The target is a bacterial RNA polymerase sigma factor of the sigma 70 family, the subunits that direct the polymerase to promoters. The binding site is a largely helical surface near its N-terminus, and the binder is a helical miniprotein of 63 residues.

Target sequence: MQQAQLDLLVLAMQGGDRRAFSLLYQHYHRDLRRFAAYLLANPAVAEDLVQNVWLKVSQRIGRLNDPAVFTSWLYRAVRWEVLDYQKQVASQKQQPIDDAELIAASGPDYTQQHAANSDLAKAMAQLAVDERLVLQLHYLHELELSQIALILEIPTGTVKSRLHRARQQLQQQLQAQ

Starting binder sequence: MTKKEREELREALKQMKKSPKGRKKWDDFLEEGGEFVMEYAKAQKSKKARKEFIKKLRGLNKK

The predicted pose of the binder on its target:
């Protein structure tokens, strides 16, 4: 779907067009769920969180000034929804975290562990979390550096440096064979 | 585009869908992208093209 088409659908959704909303949902929903699942210690809740994001977006779309930033705005909303969920989970437990729970909460994605025997999966697992995140947003989600900067709320230069280090480390790991 | 120009465009889209001709053109856009994609892309590049697009949308409402 072309950017101009997406922009026009966003303008129409701002005007209350339900079919425009449905087409935006169909275009983005699967990728948003993948992004949320990547951020979560328990990816099983990703669908519910992304549904909450769509509800909030439908209420807040009128605040968006420029349709061209809708993608970044939407991904940023997913990031914040996950952060809020994890904060609520921590608050509900309100007890000392033992070492086993800390390790499990900070552990790598189970899907990546399942593929851990490939050279790429091993190299990805060695990247810092912030470097792996920008790599996924850029290559898996096909987002531009400026969009990633808006989603993560960091300078574009920081996105560039993290991406550079991630690529360099992957190249070194794969060439060491 | 400025905030005012985007609001004017959004209102023109809403009004043009009230007529049978405008609604048919909107349905064609939702199915295929169609001429509206190209017209909006031109409107993003030029204030004159943007004014012409808004004028076209308003013309669809009157019929």
């Amino acid at each position: 779907m072309q950017q101009a088409q997406l922009d026009l659908l966003v303008l129409a959704m701002q005007g209350g067009d339900r079919r425009a909303f449905s087409l935006l949902y169909q275009h983005y929903h699967r990728d948003l769920r993948r992004f949320a699942a990547y951020l979560l210690a328990n990816p099983a809740v990703a669908e519910d969180l992304v549904q909450n994001v769509w509800l909030k977006v439908s209420q807040r779309i009128g605040r968006l000034n420029d349709p061209a930033v809708f993608t970044s705005w939407l991904y940023r909303a997913v990031r914040w929804e996950v952060l809020d969920y994890q904060k609520q989970v921590a608050s509900q437990k309100q007890q000392p975290i033992d070492d086993a729970e800390l390790i499990a909460a900070s552990g790598p994605d189970y899907t990546q562990q399942h593929a851990a025997n490939s050279d790429l999966a091993k190299a990805m697992a060695q990247l810092a979390v912030d470097e792996r995140l920008v790599l996924q947003l850029h290559y898996l989600h096909e987002l531009e550096l400026s969009q990633i900067a808006l989603i993560l709320e960091i300078p574009t230069g920081t996105v560039k440096s993290r991406l550079h280090r991630a690529r360099q480390q992957l190249q070194q790991q794969l060439q060491a064979q | 585009m400025t905030k005012k120009e985007r609001e004017e465009l959004r209102e023109a889209l809403k009004q043009m869908k009230k007529s049978p001709k405008g609604r048919k053109k909107w349905d064609d856009f939702l199915e295929e992208g169609g001429e509206f994609v190209m017209e909006y892309a031109k409107a993003q590049k030029s204030k004159k093209a943007r004014k012409e697009f808004i004028k076209k949308l308003r013309g669809l409402n009157k019929k």

On the target, Leu8, Leu9, Leu11, Ala12 and Leu23 form a nonpolar patch, bordered by Asp7, Gln14, Asp17 and Arg19 and by a loop running from Leu64 to Pro67. The starting binder meets this site with its first three helices. Each mutant carries one substitution and is compared with the template, the best design up to that point, which at first is the starting binder. All structures and binding effects are computed, and only experiment could confirm them.

In the calculations, Leu9→Glu appears to compromise binding. In the template, this leucine of the binder's first helix rests against target Leu11. The mutant has no reliable docked structure from which to read contacts, but a carboxylate is probably a poor partner for a leucine side chain. The substitution is not kept.

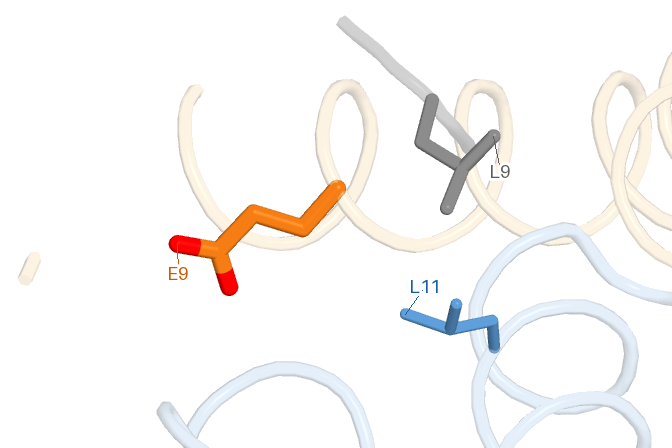
Leu9→Glu beside target Leu11, with the mutant laid onto the template's pose and, as in all close-ups, the old side chain gray, the new one orange and target residues blue. In every panel, a dashed line is a polar contact in that particular model; some don't hold up in repeat predictions, and the text doesn't count them.

Predicted binding with Lys17→Glu worsens. The lysine, also in the first helix, forms a salt bridge with target Asp17. Again the mutant cannot be placed with confidence, although reversing the charge would be expected to turn that attraction into repulsion. The lysine stays.

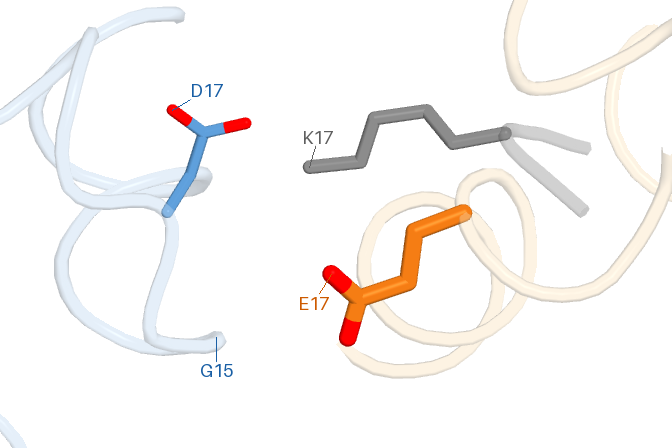
Lys17→Glu with target Gly15 and Asp17.

The Phe36→Tyr mutant, set against the template, is predicted to be a weaker binder. Phe36, in the binder's third helix, only grazes target Leu8, and the tyrosine mutant yields no dependable model of the complex. The added hydroxyl may be unwelcome beside a nonpolar surface, but no contacts are available to check this. The template is unchanged.

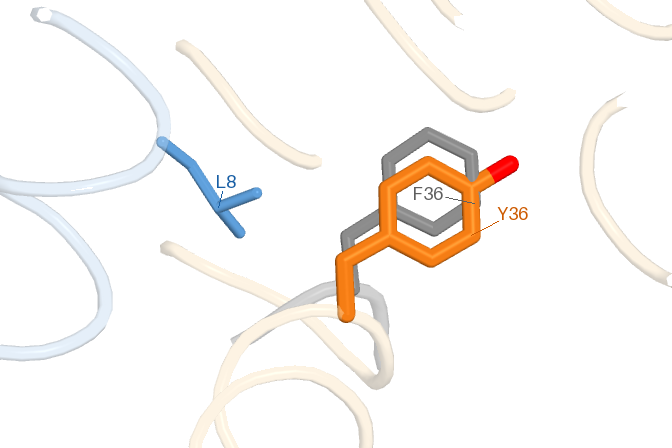
Phe36→Tyr with target Leu8.

Engineered into the template, Arg10→Val tightens binding in the model. From the first helix, the arginine lies against target Leu11, Gln14 and Gly15, and valine keeps the Leu11 and Gln14 contacts. Binder Arg6, one turn away, gains hydrogen bonds to target Gln14 and the backbone of Leu64, although it no longer touches Asp66. A compact nonpolar residue plausibly suits Leu11 while leaving Arg6 room to reach Gln14. This mutant becomes the template.

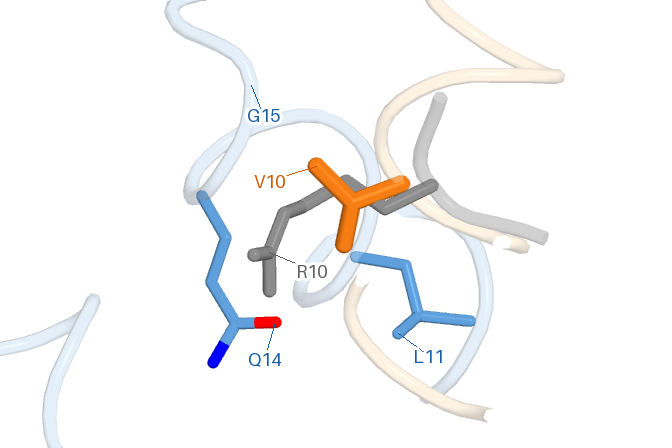
Arg10→Val with target Leu11, Gln14 and Gly15.

Once Trp26→Thr is introduced, the design is computed to be a far weaker binder. The tryptophan, in the second helix, touches target Ala12 and donates a hydrogen bond to Asp17, whereas threonine retains only the Ala12 contact. The binder shifts on the target, and Arg6 trades its hydrogen bonds to Gln14 and Leu64 for salt bridges with Asp7 and Asp66. The large indole, which can serve a nonpolar and a polar partner together, seems to fix the binder's position, and it is retained.

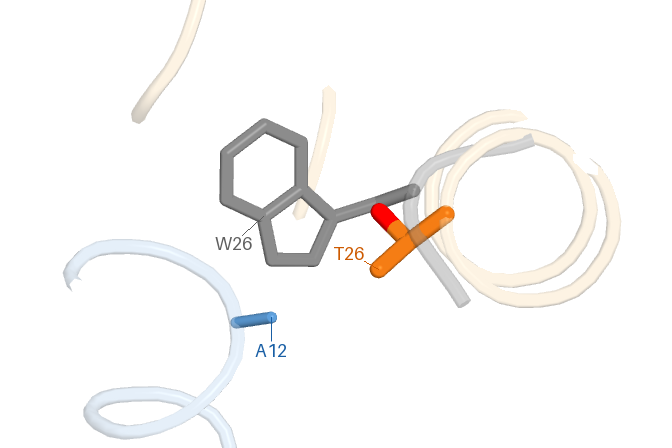
Trp26→Thr with target Ala12, the old binder laid onto the new pose.

Following Lys17→Glu, now made in the template carrying Val10, predicted binding is greatly reduced. This time the complex can be interpreted: the salt bridge is gone, and the glutamate sits close to the like charge of target Asp17. This supports the electrostatic explanation suggested earlier, and the lysine again stays.

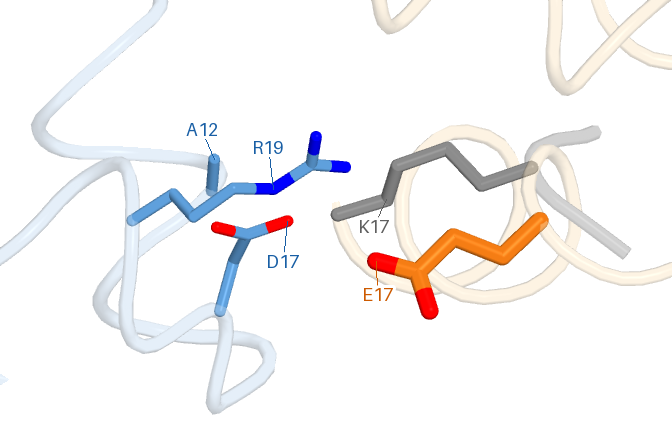
Lys17→Glu with target Ala12, Asp17 and Arg19.

According to the model, Gln44→Lys appears to boost binding. In the third helix, the glutamine's hydrogen bond to target Asp7 gives way to a salt bridge with the same residue. Elsewhere, binder Arg6 gains a hydrogen bond to target Asn65, and binder Leu13 loses contact with Leu11. The gain probably comes from offering the aspartate a full positive charge in place of a neutral amide. Lys44 joins Val10 in the template.

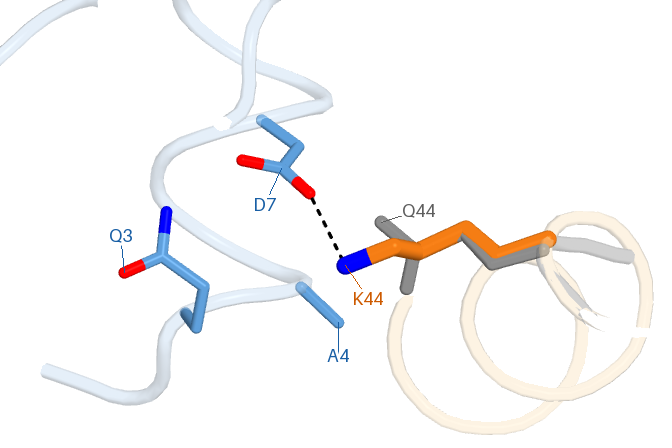
Gln44→Lys with target Gln3, Ala4 and Asp7.

Computed binding with Leu30→Val worsens. Both side chains reach from the second helix to target Arg19 and Leu23, so the contacts alone do not explain the loss. Valine is a carbon smaller and may fill the space less completely. Leu30 is kept.

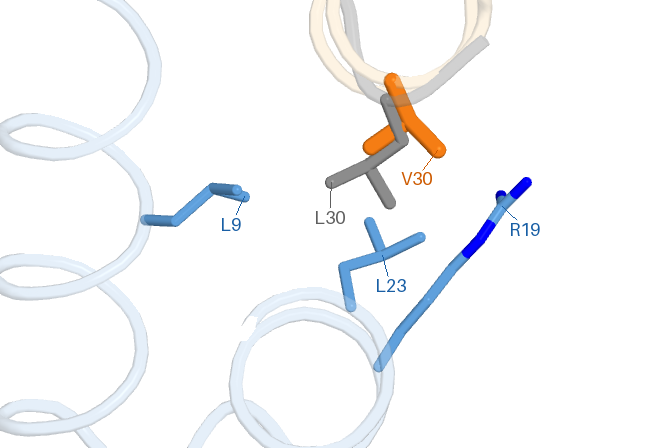
Leu30→Val with target Leu9, Arg19 and Leu23.

The Phe36→Leu mutant is predicted to bind more strongly than the template. Where the ring only brushes target Leu8, leucine settles against it. Binder Leu13 also gains contacts with target Leu8 and Leu11, and Val37 with Ala4, while binder Phe29 loses Gln5 and Phe53 loses Leu8. A flexible aliphatic side chain apparently fits here better than either phenylalanine or tyrosine. Leu36 is carried forward alongside Val10 and Lys44.

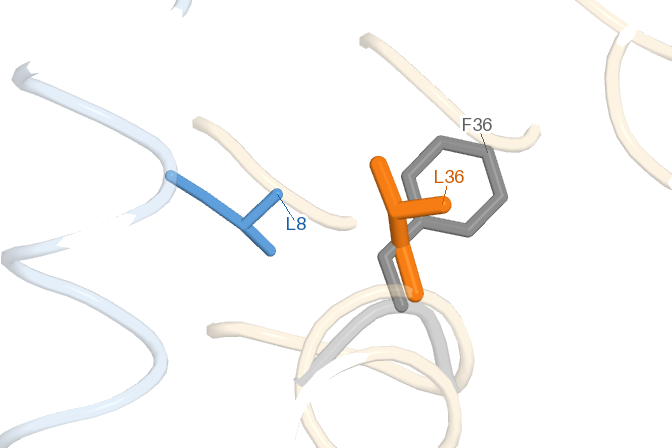
Phe36→Leu with target Leu8.

Placed in this template, Ile54→Leu roughly preserves predicted binding. The position lies in the binder's fourth helix, and neither isomer makes a lasting contact with the target, which probably explains the indifference. The substitution is not adopted.

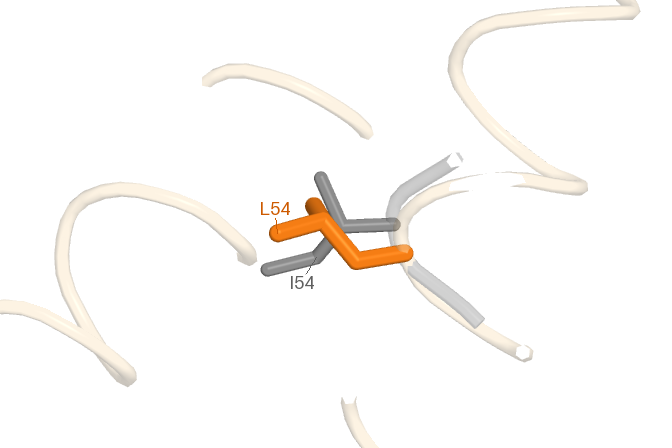
Ile54→Leu, with no target residue near enough to be drawn.

With Asp28→Glu, the modelled binder becomes neither appreciably tighter nor weaker. Although it belongs to the second helix, this residue does not steadily engage the target in either form, and the exchange conserves its charge. The template keeps Asp28.

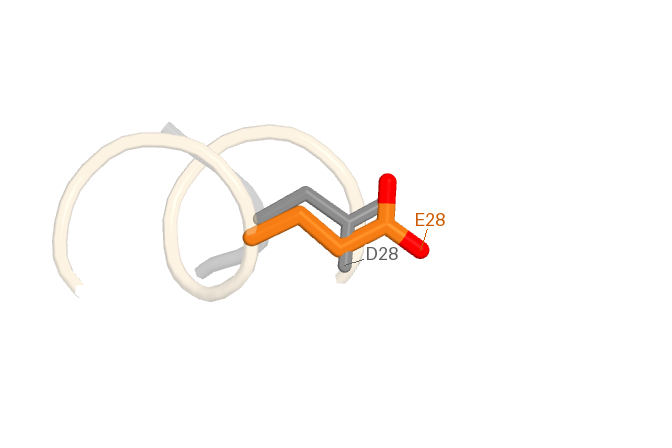
Asp28→Glu, with no target residue within drawing range.

Following Phe29→Trp, predicted binding falls sharply. The phenylalanine, in the second helix, lies across target Leu8 and Leu9, but tryptophan holds no stable contact with the target. Binder Trp26 also loses its hold on target Asp17, including the hydrogen bond, and binder Lys14 parts from Gly15. The larger ring probably cannot occupy the same space and disturbs its neighbours. The mutant is set aside.

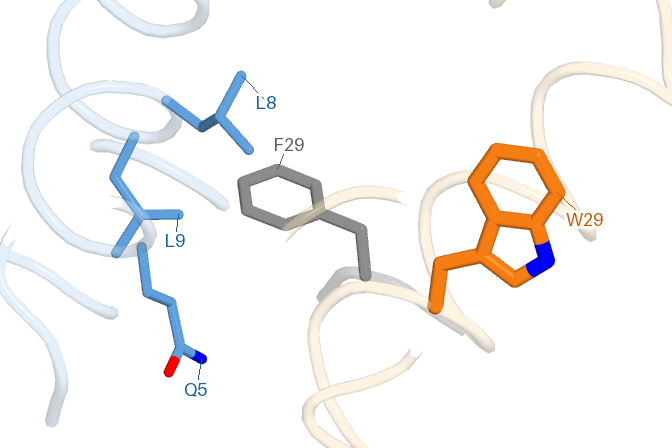
Phe29→Trp with target Gln5, Leu8 and Leu9.

In the calculations, Val10→His appears to compromise binding severely. Histidine keeps valine's contacts with target Leu11 and Gln14 and adds a hydrogen bond to Gln14. Binder Arg6, however, loses both its hydrogen bond and its packing with that glutamine, while gaining a bond to the backbone of Asn65, and binder Met1 leaves Pro67. As with the original arginine, a larger polar residue at position 10 seems to keep Arg6 from Gln14, so a new hydrogen bond need not be a net gain. Val10 remains.

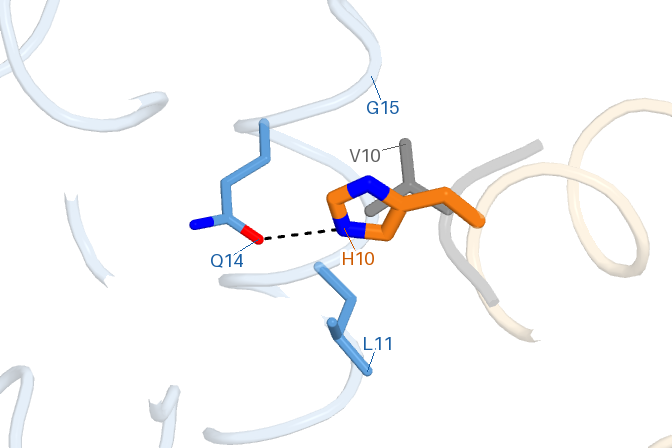
Val10→His with target Leu11, Gln14 and Gly15.

Predicted binding with Ala49→Gly holds at about the same level. Neither residue, in the fourth helix, is in sustained contact with the target. Elsewhere, binder Phe29 reaches target Gln5, Phe53 reaches Leu8 and Tyr40 loses Leu11, with no evident net effect. The template is unchanged.

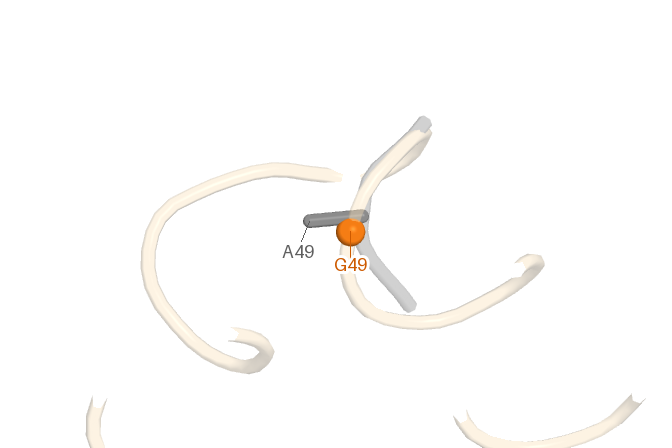
Ala49→Gly, with no target residue close enough to show.

The Asp27→Asn mutant, set against the template, is computed to be a roughly equivalent binder. In the starting design, this second-helix aspartate forms a salt bridge with target Arg19, but in the current template it has no steady partner. Asparagine makes a hydrogen bond to Arg19, which seems to be worth little, perhaps because water competes for polar groups at the rim of an interface. It is not adopted.

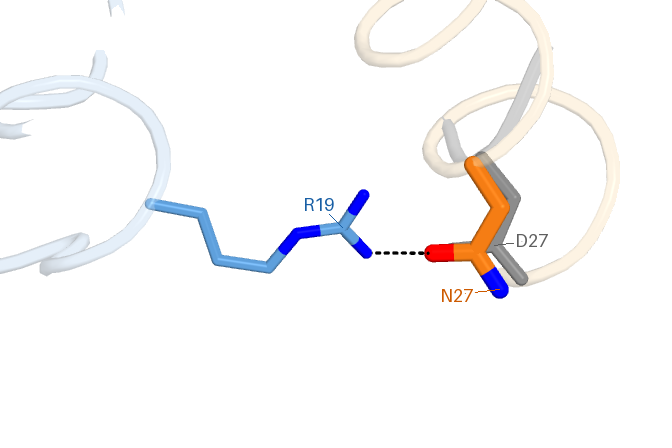
Asp27→Asn with target Arg19.

Engineered into the template, Leu30→Ile leaves modelled binding about the same. Isoleucine stays against target Arg19 but gives up Leu23. Since valine keeps both contacts and fares worse, side-chain volume may matter more here than touching Leu23. The template retains leucine.

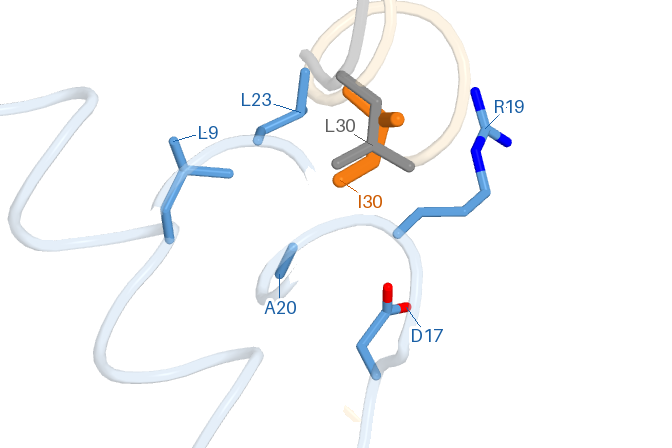
Leu30→Ile with target Leu9, Asp17, Arg19, Ala20 and Leu23.

Once Leu36→Pro is introduced, the design becomes a much weaker binder in the prediction. Proline makes only marginal contact with target Leu8, and binder Leu13 loses that residue too, while Lys14 and Trp26 lose their packing against target Gly15 and Asp17, respectively. Proline lacks both leucine's reach and a backbone amide hydrogen, so it may also strain the third helix. Leu36 stays.

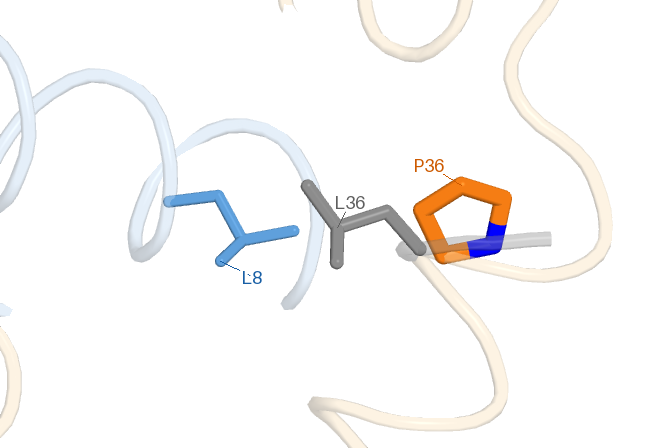
Leu36→Pro with target Leu8.

Following Phe29→Tyr, computed binding is greatly reduced. Tyrosine keeps the contacts with target Leu8 and Leu9, and it also touches Gln5 and forms a hydrogen bond to its backbone. However, binder Leu36 loses target Leu8, and Lys14 loses Gly15. Taken with the tryptophan mutant, this suggests a space with little tolerance for anything larger or more polar than phenylalanine, which is retained.

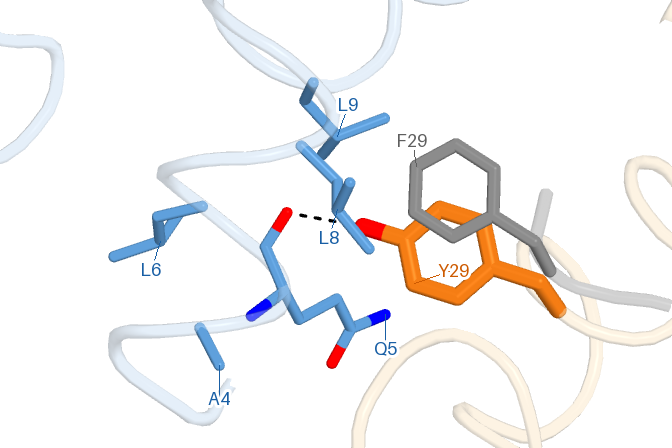
Phe29→Tyr with target Ala4, Gln5, Leu6, Leu8 and Leu9.

The best design overall carries Arg10→Val, Phe36→Leu and Gln44→Lys. It is predicted to bind far better than the starting design, and its interface is modelled with confidence.

Final binder sequence: MTKKEREELVEALKQMKKSPKGRKKWDDFLEEGGELVMEYAKAKKSKKARKEFIKKLRGLNKK

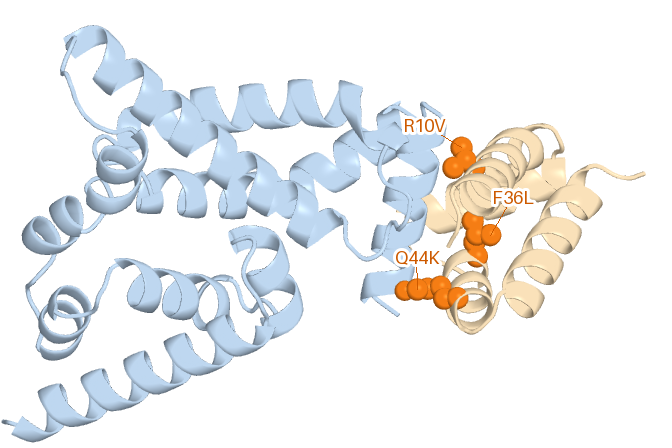
The final complex, with the target pale blue, the binder pale orange and the side chains that differ from the start shown as orange spheres.

The predictions favor a binder that covers the target's leucine patch with closely fitted nonpolar side chains. Target Leu8 and Leu9 are best met by phenylalanine at binder position 29, and Leu8 also by leucine at 36. Target Leu11 is matched by leucine at 9 and by a compact valine at 10, which appears to leave binder Arg6 free to bond with target Gln14. Binder Arg6, Leu13, Val37 and Tyr40 all belong to the modelled interface, although their own side chains are untested.

Around the patch, the predictions favor a positive charge opposite each of two target aspartates, with binder Lys17 facing Asp17 and Lys44 facing Asp7. They also favor tryptophan at 26, spanning target Ala12 and Asp17, and leucine or isoleucine at 30, beside Arg19. Binder positions 27, 28, 49 and 54 tolerate the modest changes tried. The substitutions to avoid, on this computed evidence, are acidic residues at 9 or 17, large polar residues at 10, smaller side chains at 26 or 30, enlarged rings at 29, and aromatic residues or proline at 36.